Mutating a nanobody against the enamine deaminase RidA

The starting design was a 122-residue nanobody modelled against the enamine deaminase RidA from Pseudonocardiaceae.

Target sequence: MGNITRINPPELHKTPGYHHITVAETGRTAYLAGQCPLDKEGNVVEGGLHAQIEAVAANALTALAAVGAKPSDVVRTHIYVVSTDGVSLGDAWAKLNESVIAEAFTTASTLLGVAQLGFSGQLIEVDLTAALP

Starting nanobody: QVQLVETGGGLVQAGGSLRLSCAASGNISDMDFLGWYRQAPGKQRELVAAIFGTDFIGYADSVQGRFTISRDNAKNAVYLQMNSLTPEDTAVYFCNAIRFASSRGRRSPSYWGQGTQVTVSS

A model of the two together, with the target as the first chain:
């Protein structure tokens, strides 16, 4: 029932996986809080960026499931990575695209490097918006 | 199913060069990501060079200007030319390829090689 259309105009550059435009029909929208790489006790998981990506992906999947959404229902992503170099952003993008929420990143997406995030030791945060069926 | 096999590692003196090859058992021309990672003892695996799609190439700051990633779609191979090697480049090097999901796809296929050891002596 959530009719979602993803569009890449040919006048724009070829993307590495996301779409330039996502259009969702009017309906219920879930706005997720930024998902952080915390365990249930509120601690940032050990193991660096890749471990934190796995934790964020698992947390995001849990949050989506709580409202009956799947990663393919995501219509907008914002991805924040603690980094000043482009290779760390590319690493995060690649690993998110092989995670349990990989389908979310076919939609309109923004990837940013930031100076720091809210939890001590946090390297990544992912903010998702989903169109509910 | 794509299998990746890395070759070309070995022992080399500082200042030397090596060329790593990653042979794929299948078509790599449609991969959205082709990357070389390395992992030194006691350290986390790090991305050193990547190709996104056909045209976007990125390098870690520590290898910029010394390493060159390339691909040969006809041979289904990805390469890493490593010049001006230092002992800090000593690591196991891994090839990674990812085909990202379509809008209706399942989890994206991701393929890893078993790695090849590079040891740079002083």
């Amino acid at each position: 029932m959530g009719n979602i259309t993803r569009i890449n105009p040919p006048e724009l550059h070829k993307t590495p996986g996301y779409h330039h435009i996502t259009v969702a029909e009017t309906g219920r929208t879930a706005y997720l809080a930024g998902q952080c790489p915390l365990d249930k006790e509120g601690n940032v998981v050990e193991g660096g960026l890749h471990a934190q990506i796995e934790a964020v992906a698992a947390n995001a999947l849990t949050a989506l499931a709580a409202v009956g959404a799947k990663p393919s229902d995501v219509v907008r992503t914002h991805i924040y990575v603690v980094s000043t170099d482009g290779v760390s952003l590319g690493d995060a993008w690649a690993k998110l695209n092989e995670s349990v929420i990989a389908e979310a990143f076919t939609t309109a997406s923004t990837l940013l490097g930031v100076a720091q995030l809210g939890f001590s030791g946090q390297l990544i945060e992912v903010d998702l918006t989903a169109a509910l069926p | 199913q794509v299998q990746l096999v890395e070759t070309g590692g070995g022992l080399v003196q500082a200042g030397g060069s090596l060329r790593l090859s990653c042979a794929a058992s299948g078509n790599i021309s449609d991969m959205d990501f082709l990357g070389w990672y390395r992992q030194a003892p006691g350290k986390q695996r790090e991305l050193v060079a990547a190709i996104f799609g056909t045209d976007f190439i990125g390098y870690a700051d520590s290898v910029q200007g010394r390493f060159t990633i390339s691909r040969d779609n006809a041979k289904n191979a990805v390469y890493l030319q490593m010049n001006s090697l230092t002992p800090e480049d000593t690591a196991v090097y891994f090839c990674n390829a990812i085909r990202f999901a379509s809008s209706r796809g399942r989890r994206s296929p991701s393929y890893w090689g078993q790695g090849t050891q590079v040891t740079v002596s002083s």

All structures and effects on binding described here were computed predictions, not measurements. Residues are numbered sequentially along each chain, not by an antibody scheme.

The nanobody met a largely helical surface with both its framework and its binding loops (CDRs). Framework Tyr37 hydrogen-bonded to target Asp91 and Lys95, while Leu47 lay against target Val87 and Asp91. From the loops, Phe33, Phe52, Ile98 and Phe100 covered a patch around target Pro16, Trp93 and Ala94. Polar CDR3 residues added hydrogen bonds to target Lys95, Asn97 and Glu98.

1. I98H replaced a CDR3 isoleucine that rested on target Ala94 and Glu98. My guess from the prediction is that it greatly weakened binding, and the starting design was retained. The variant could not be placed reliably on the target, perhaps because a polar ring fitted poorly where a branched hydrocarbon had covered the alanine.

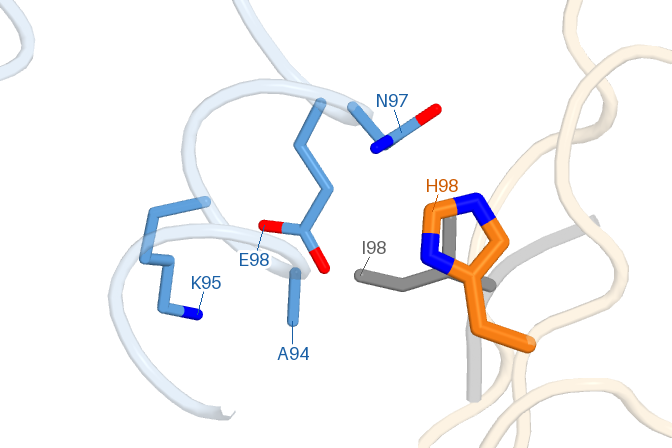
I98H beside target Ala94, Lys95, Asn97 and Glu98, with the old side chain gray, the new one orange and target residues blue. Dashes in these pictures mark polar contacts in a single prediction; only those that persist from model to model count as bonds in the text.

2. G53S+R107K changed a CDR2 glycine with no stable target contact and a CDR3 arginine that hydrogen-bonded to the backbone of target Glu98. Following these mutations, the complex showed improved predicted binding, and the variant became the best design so far. Neither new residue held a consistent contact, although binder Asp61 gained a backbone hydrogen bond to target Asp85. Serine may have restrained the loop, but this comparison could not separate the two mutations.

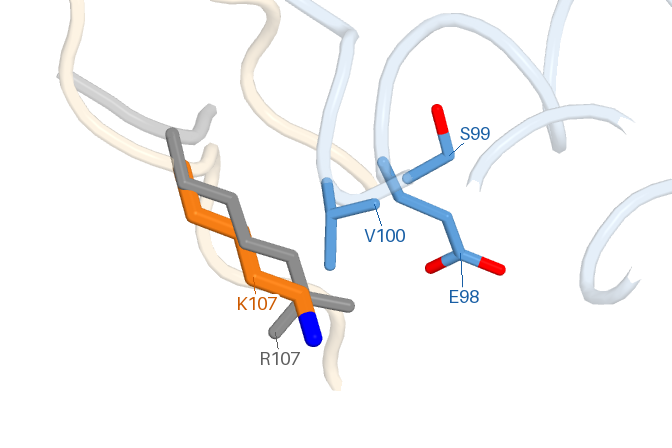
R107K near target Glu98, Ser99 and Val100.

3. K107Y replaced the newly introduced lysine, which had no lasting contact with the target. Computationally, the variant bound comparably to the best design so far, and Lys107 stayed. Tyrosine found no partner either, and binder Tyr37 lost its packing against target Lys95. The side chain at position 107 appeared to contribute little.

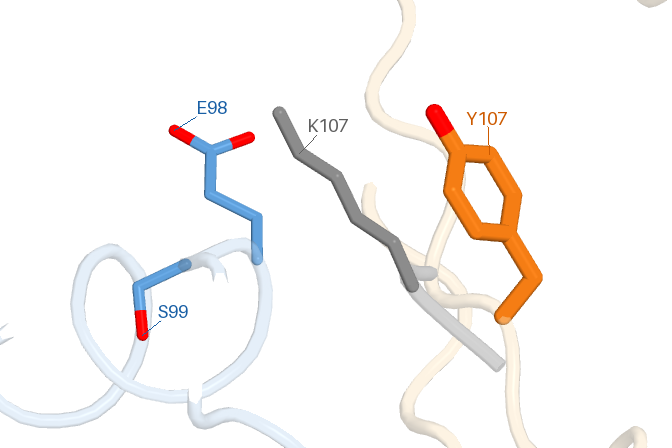
K107Y near target Glu98 and Ser99.

4. F33V+S110R altered CDR1 Phe33, which lay on target Ala94, and CDR3 Ser110, which touched and hydrogen-bonded to target Glu98. For the modelled complex, this was a strongly affinity-reducing change, and it was discarded. No dependable binding orientation emerged. Valine may have been too short to reach the alanine, or arginine too bulky for the site despite its complementary charge.

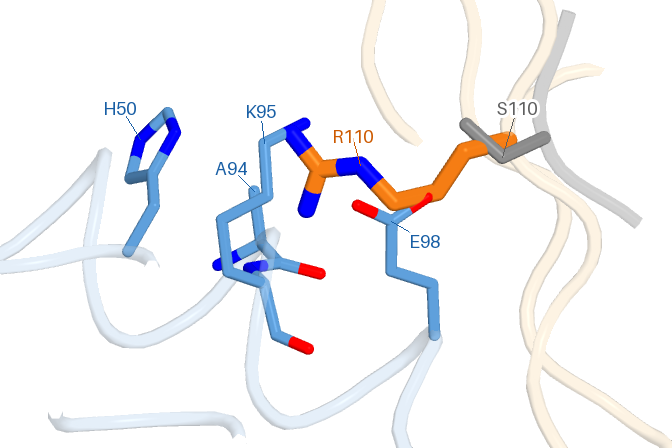
S110R, with the variant laid onto the earlier design's pose, near target His50, Ala94, Lys95 and Glu98.

5. T54N changed a CDR2 threonine that lay along the target loop of Lys14, Thr15 and Pro16. My reading of the prediction is that it strengthened binding, and it was carried forward. Asn54 kept all three contacts and added a hydrogen bond to the backbone of target Lys14, while binder Ser53 gained a backbone hydrogen bond to the same residue. The longer amide side chain probably reached a main-chain group that threonine could not.

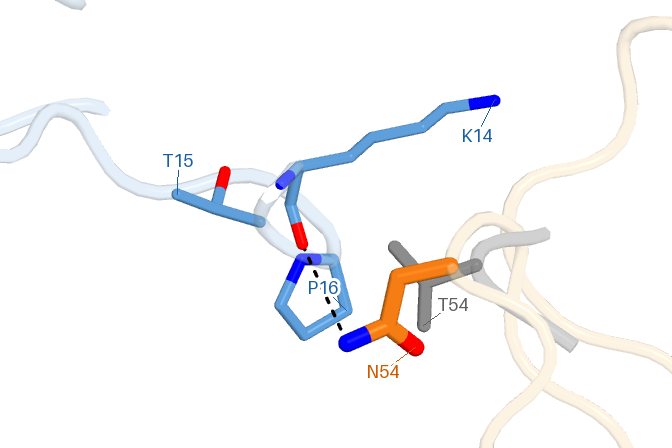
T54N against target Lys14, Thr15 and Pro16.

6. S102T added a methyl group to a CDR3 serine that only grazed target Thr106. After this mutation, the complex showed essentially unchanged predicted binding, so serine was kept. Thr102 brushed target Glu103 and Thr106, presumably burying too little surface to matter.

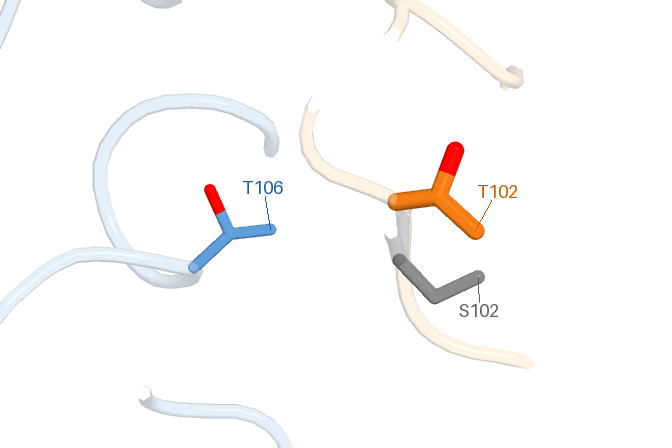
S102T near target Thr106.

7. F33V+S108V replaced the binder's ring on target Ala94 and a CDR3 serine that hydrogen-bonded to the backbone of target Asn97. Computationally, the variant bound far less favorably than the best design so far, and neither mutation was kept. Its position on the target was uncertain. Valine at 108 lacked a hydrogen-bonding hydroxyl, but suspicion also fell on F33V, shared with variant 4, although neither pair isolated it.

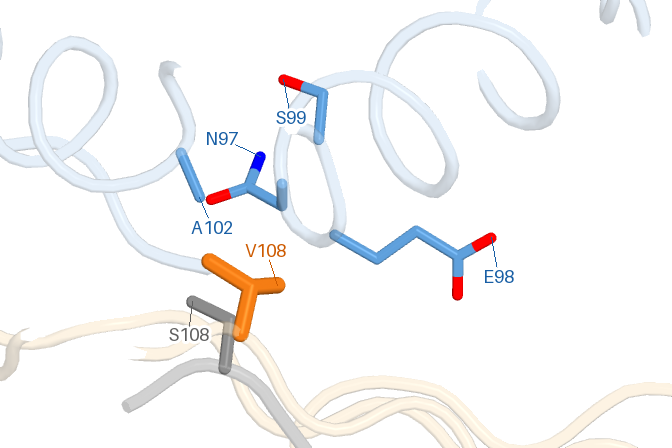
S108V, with the variant laid onto the earlier design's pose, near target Asn97, Glu98, Ser99 and Ala102.

8. S103A removed the hydroxyl from a CDR3 serine that had no regular partner on the target. For the modelled complex, this was an affinity-neutral change, and it was not adopted. Ala103 was equally unengaged, suggesting that the hydroxyl was dispensable.

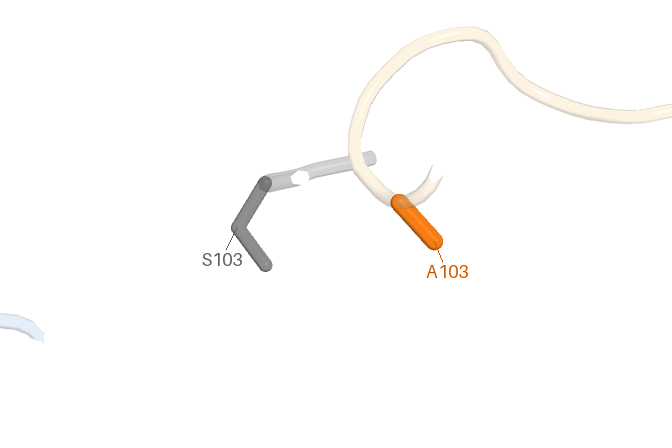
S103A, with the old binder laid onto the new pose and no target residue close enough to draw.

9. F100L+S103P changed that same serine together with CDR3 Phe100, which nestled against target Pro16, Trp93, Ala94 and Asn97. My guess from the model is that the pair sharply weakened binding, and it was set aside. The prediction gave no trustworthy arrangement of the complex. Leucine may have failed to replace the broad aromatic face, or proline may have bent CDR3 out of shape.

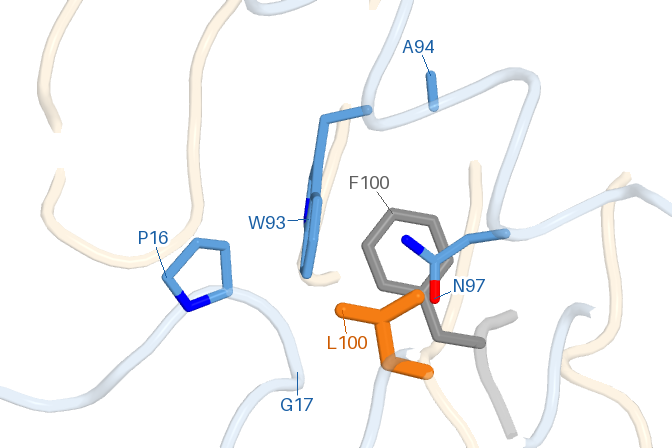
F100L among target Pro16, Gly17, Trp93, Ala94 and Asn97.

10. A101S added a hydroxyl to a CDR3 alanine that leaned on target Glu103. Following the mutation, predicted binding was about the same, and Ala101 remained. Ser101 made no persistent contact, which implied that the alanine's contact had been worth little.

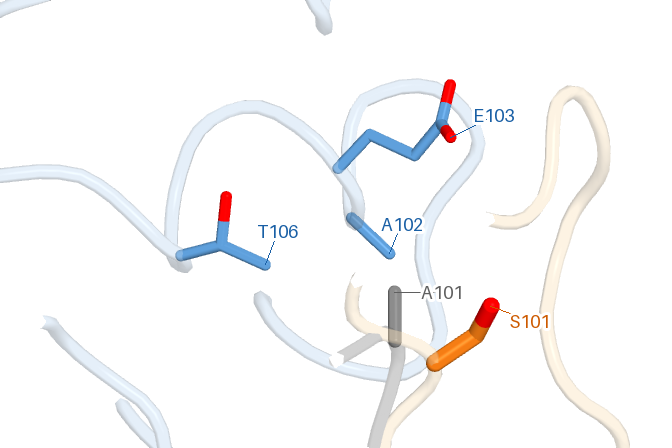
A101S near target Ala102, Glu103 and Thr106.

11. S53G+P109E reverted binder Ser53, which had a backbone hydrogen bond to target Lys14, and replaced a CDR3 proline with no stable target contact. Computationally, the variant bound about as well as the best design so far, and it was not taken forward. Neither new residue engaged the target, and binder Asn54 lost its hydrogen bond to target Lys14 and its packing on Lys14 and Thr15. The contacts did not explain why these losses cost so little.

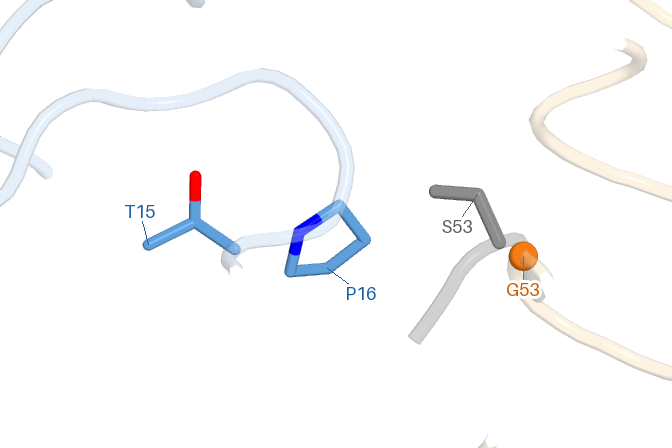
S53G, from the double mutant, near target Thr15 and Pro16.

12. S53G alone changed the same Lys14-bonded serine while leaving binder Pro109 in place. For the modelled complex, this was a strongly affinity-reducing change, so Ser53 was retained. Gly53 held no contact, and Asn54 suffered the same losses as before. Serine probably steadied CDR2 in a shape that presented Asn54 to the target. P109E may therefore have compensated in variant 11, though no contact showed how.

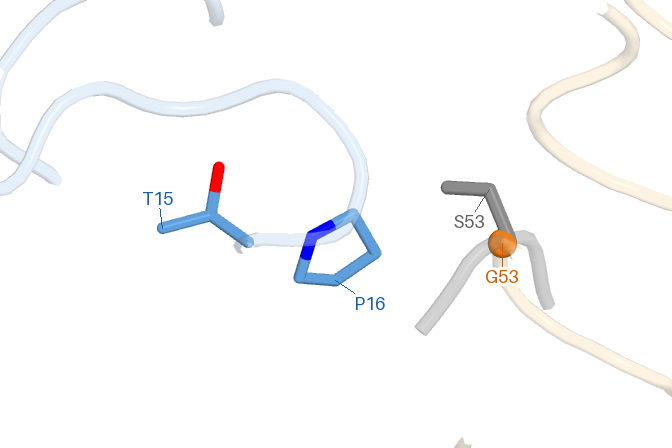
S53G alone, near target Thr15 and Pro16.

13. F52T replaced a CDR2 phenylalanine seated against target Pro16, Gly90 and Trp93. I take the prediction to mean that binding was greatly weakened, and the mutation was dropped. The binder had no well-defined placement. A small, polar threonine probably could not span the nonpolar surface between the target's loop and helix.

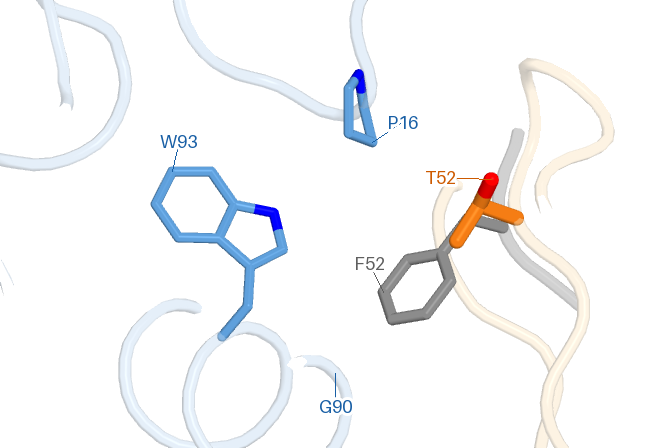
F52T beside target Pro16, Gly90 and Trp93.

14. F33L exchanged the CDR1 ring on target Ala94 for an aliphatic side chain. Following this mutation, the complex showed severely impaired predicted binding, and Phe33 stayed. No reliable binding mode was found. Hydrophobicity alone seemed insufficient here, with the ring's reach or flatness also needed, an inference consistent with both F33V variants.

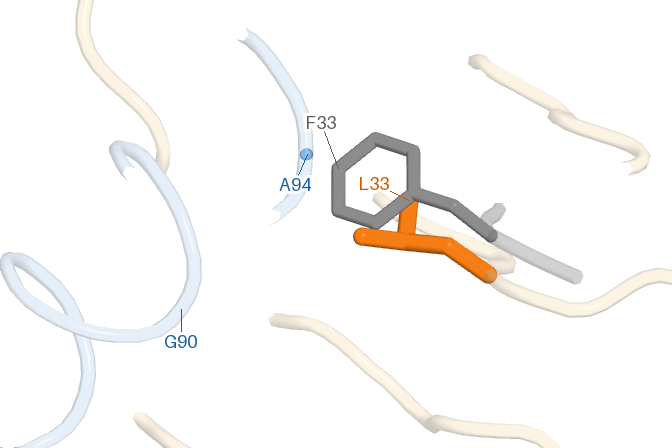
F33L beside target Gly90 and Ala94.

15. G58V gave a side chain to a CDR2 glycine that scarcely reached target Val87. Computationally, the variant bound more favorably than the best design so far and replaced it. Val58 packed against target Gly86 and Val87, and binder Ala60 also met Val87. Elsewhere, binder Asp61 and Ser110 lost their packing on target Asp85 and Glu98, respectively, and binder Ser108 lost its hydrogen bond to target Asn97. The added nonpolar burial apparently outweighed these losses.

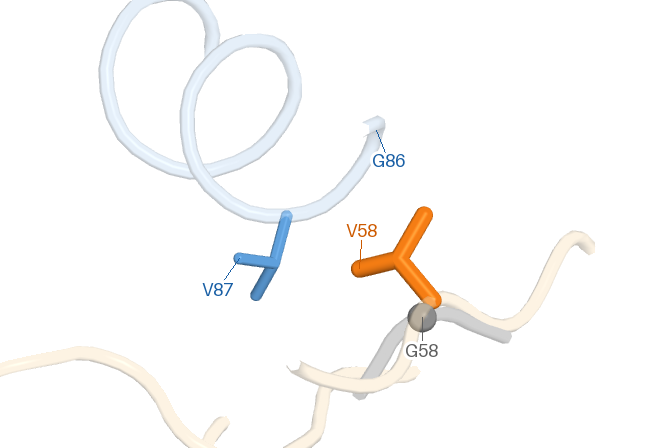
G58V against target Gly86 and Val87.

The best design overall carried G53S+T54N+G58V+R107K. It was predicted to bind far better than the starting design, and its interface was modelled with confidence.

Final nanobody: QVQLVETGGGLVQAGGSLRLSCAASGNISDMDFLGWYRQAPGKQRELVAAIFSNDFIVYADSVQGRFTISRDNAKNAVYLQMNSLTPEDTAVYFCNAIRFASSRGRKSPSYWGQGTQVTVSS

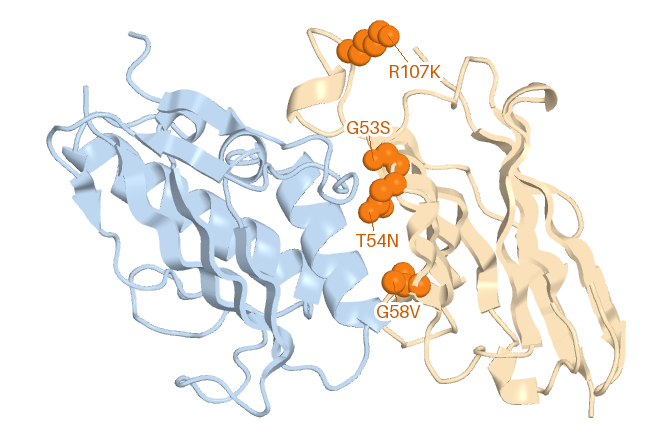
The whole final complex, with the target pale blue, the binder pale orange and side chains that differ from the start shown as orange spheres.

For this target, the predictions favored a binder with large nonpolar side chains over target Pro16, Trp93 and Ala94: aromatic rings at binder positions 33 and 52, isoleucine at 98 and probably a ring at 100, which was changed only in a pair. Beside this core, they favored Ser53 and Asn54 for hydrogen bonding to target Lys14, and a compact hydrophobic residue at 58 against target Val87. Binder Tyr37, Leu47 and Asn96 also contacted the target in the final model but were never varied.

The substitutions tried singly at binder positions 101, 102, 103 and 107 made little predicted difference. The predictions argued against shrinking the core rings, putting histidine at 98 or returning position 53 to glycine on its own.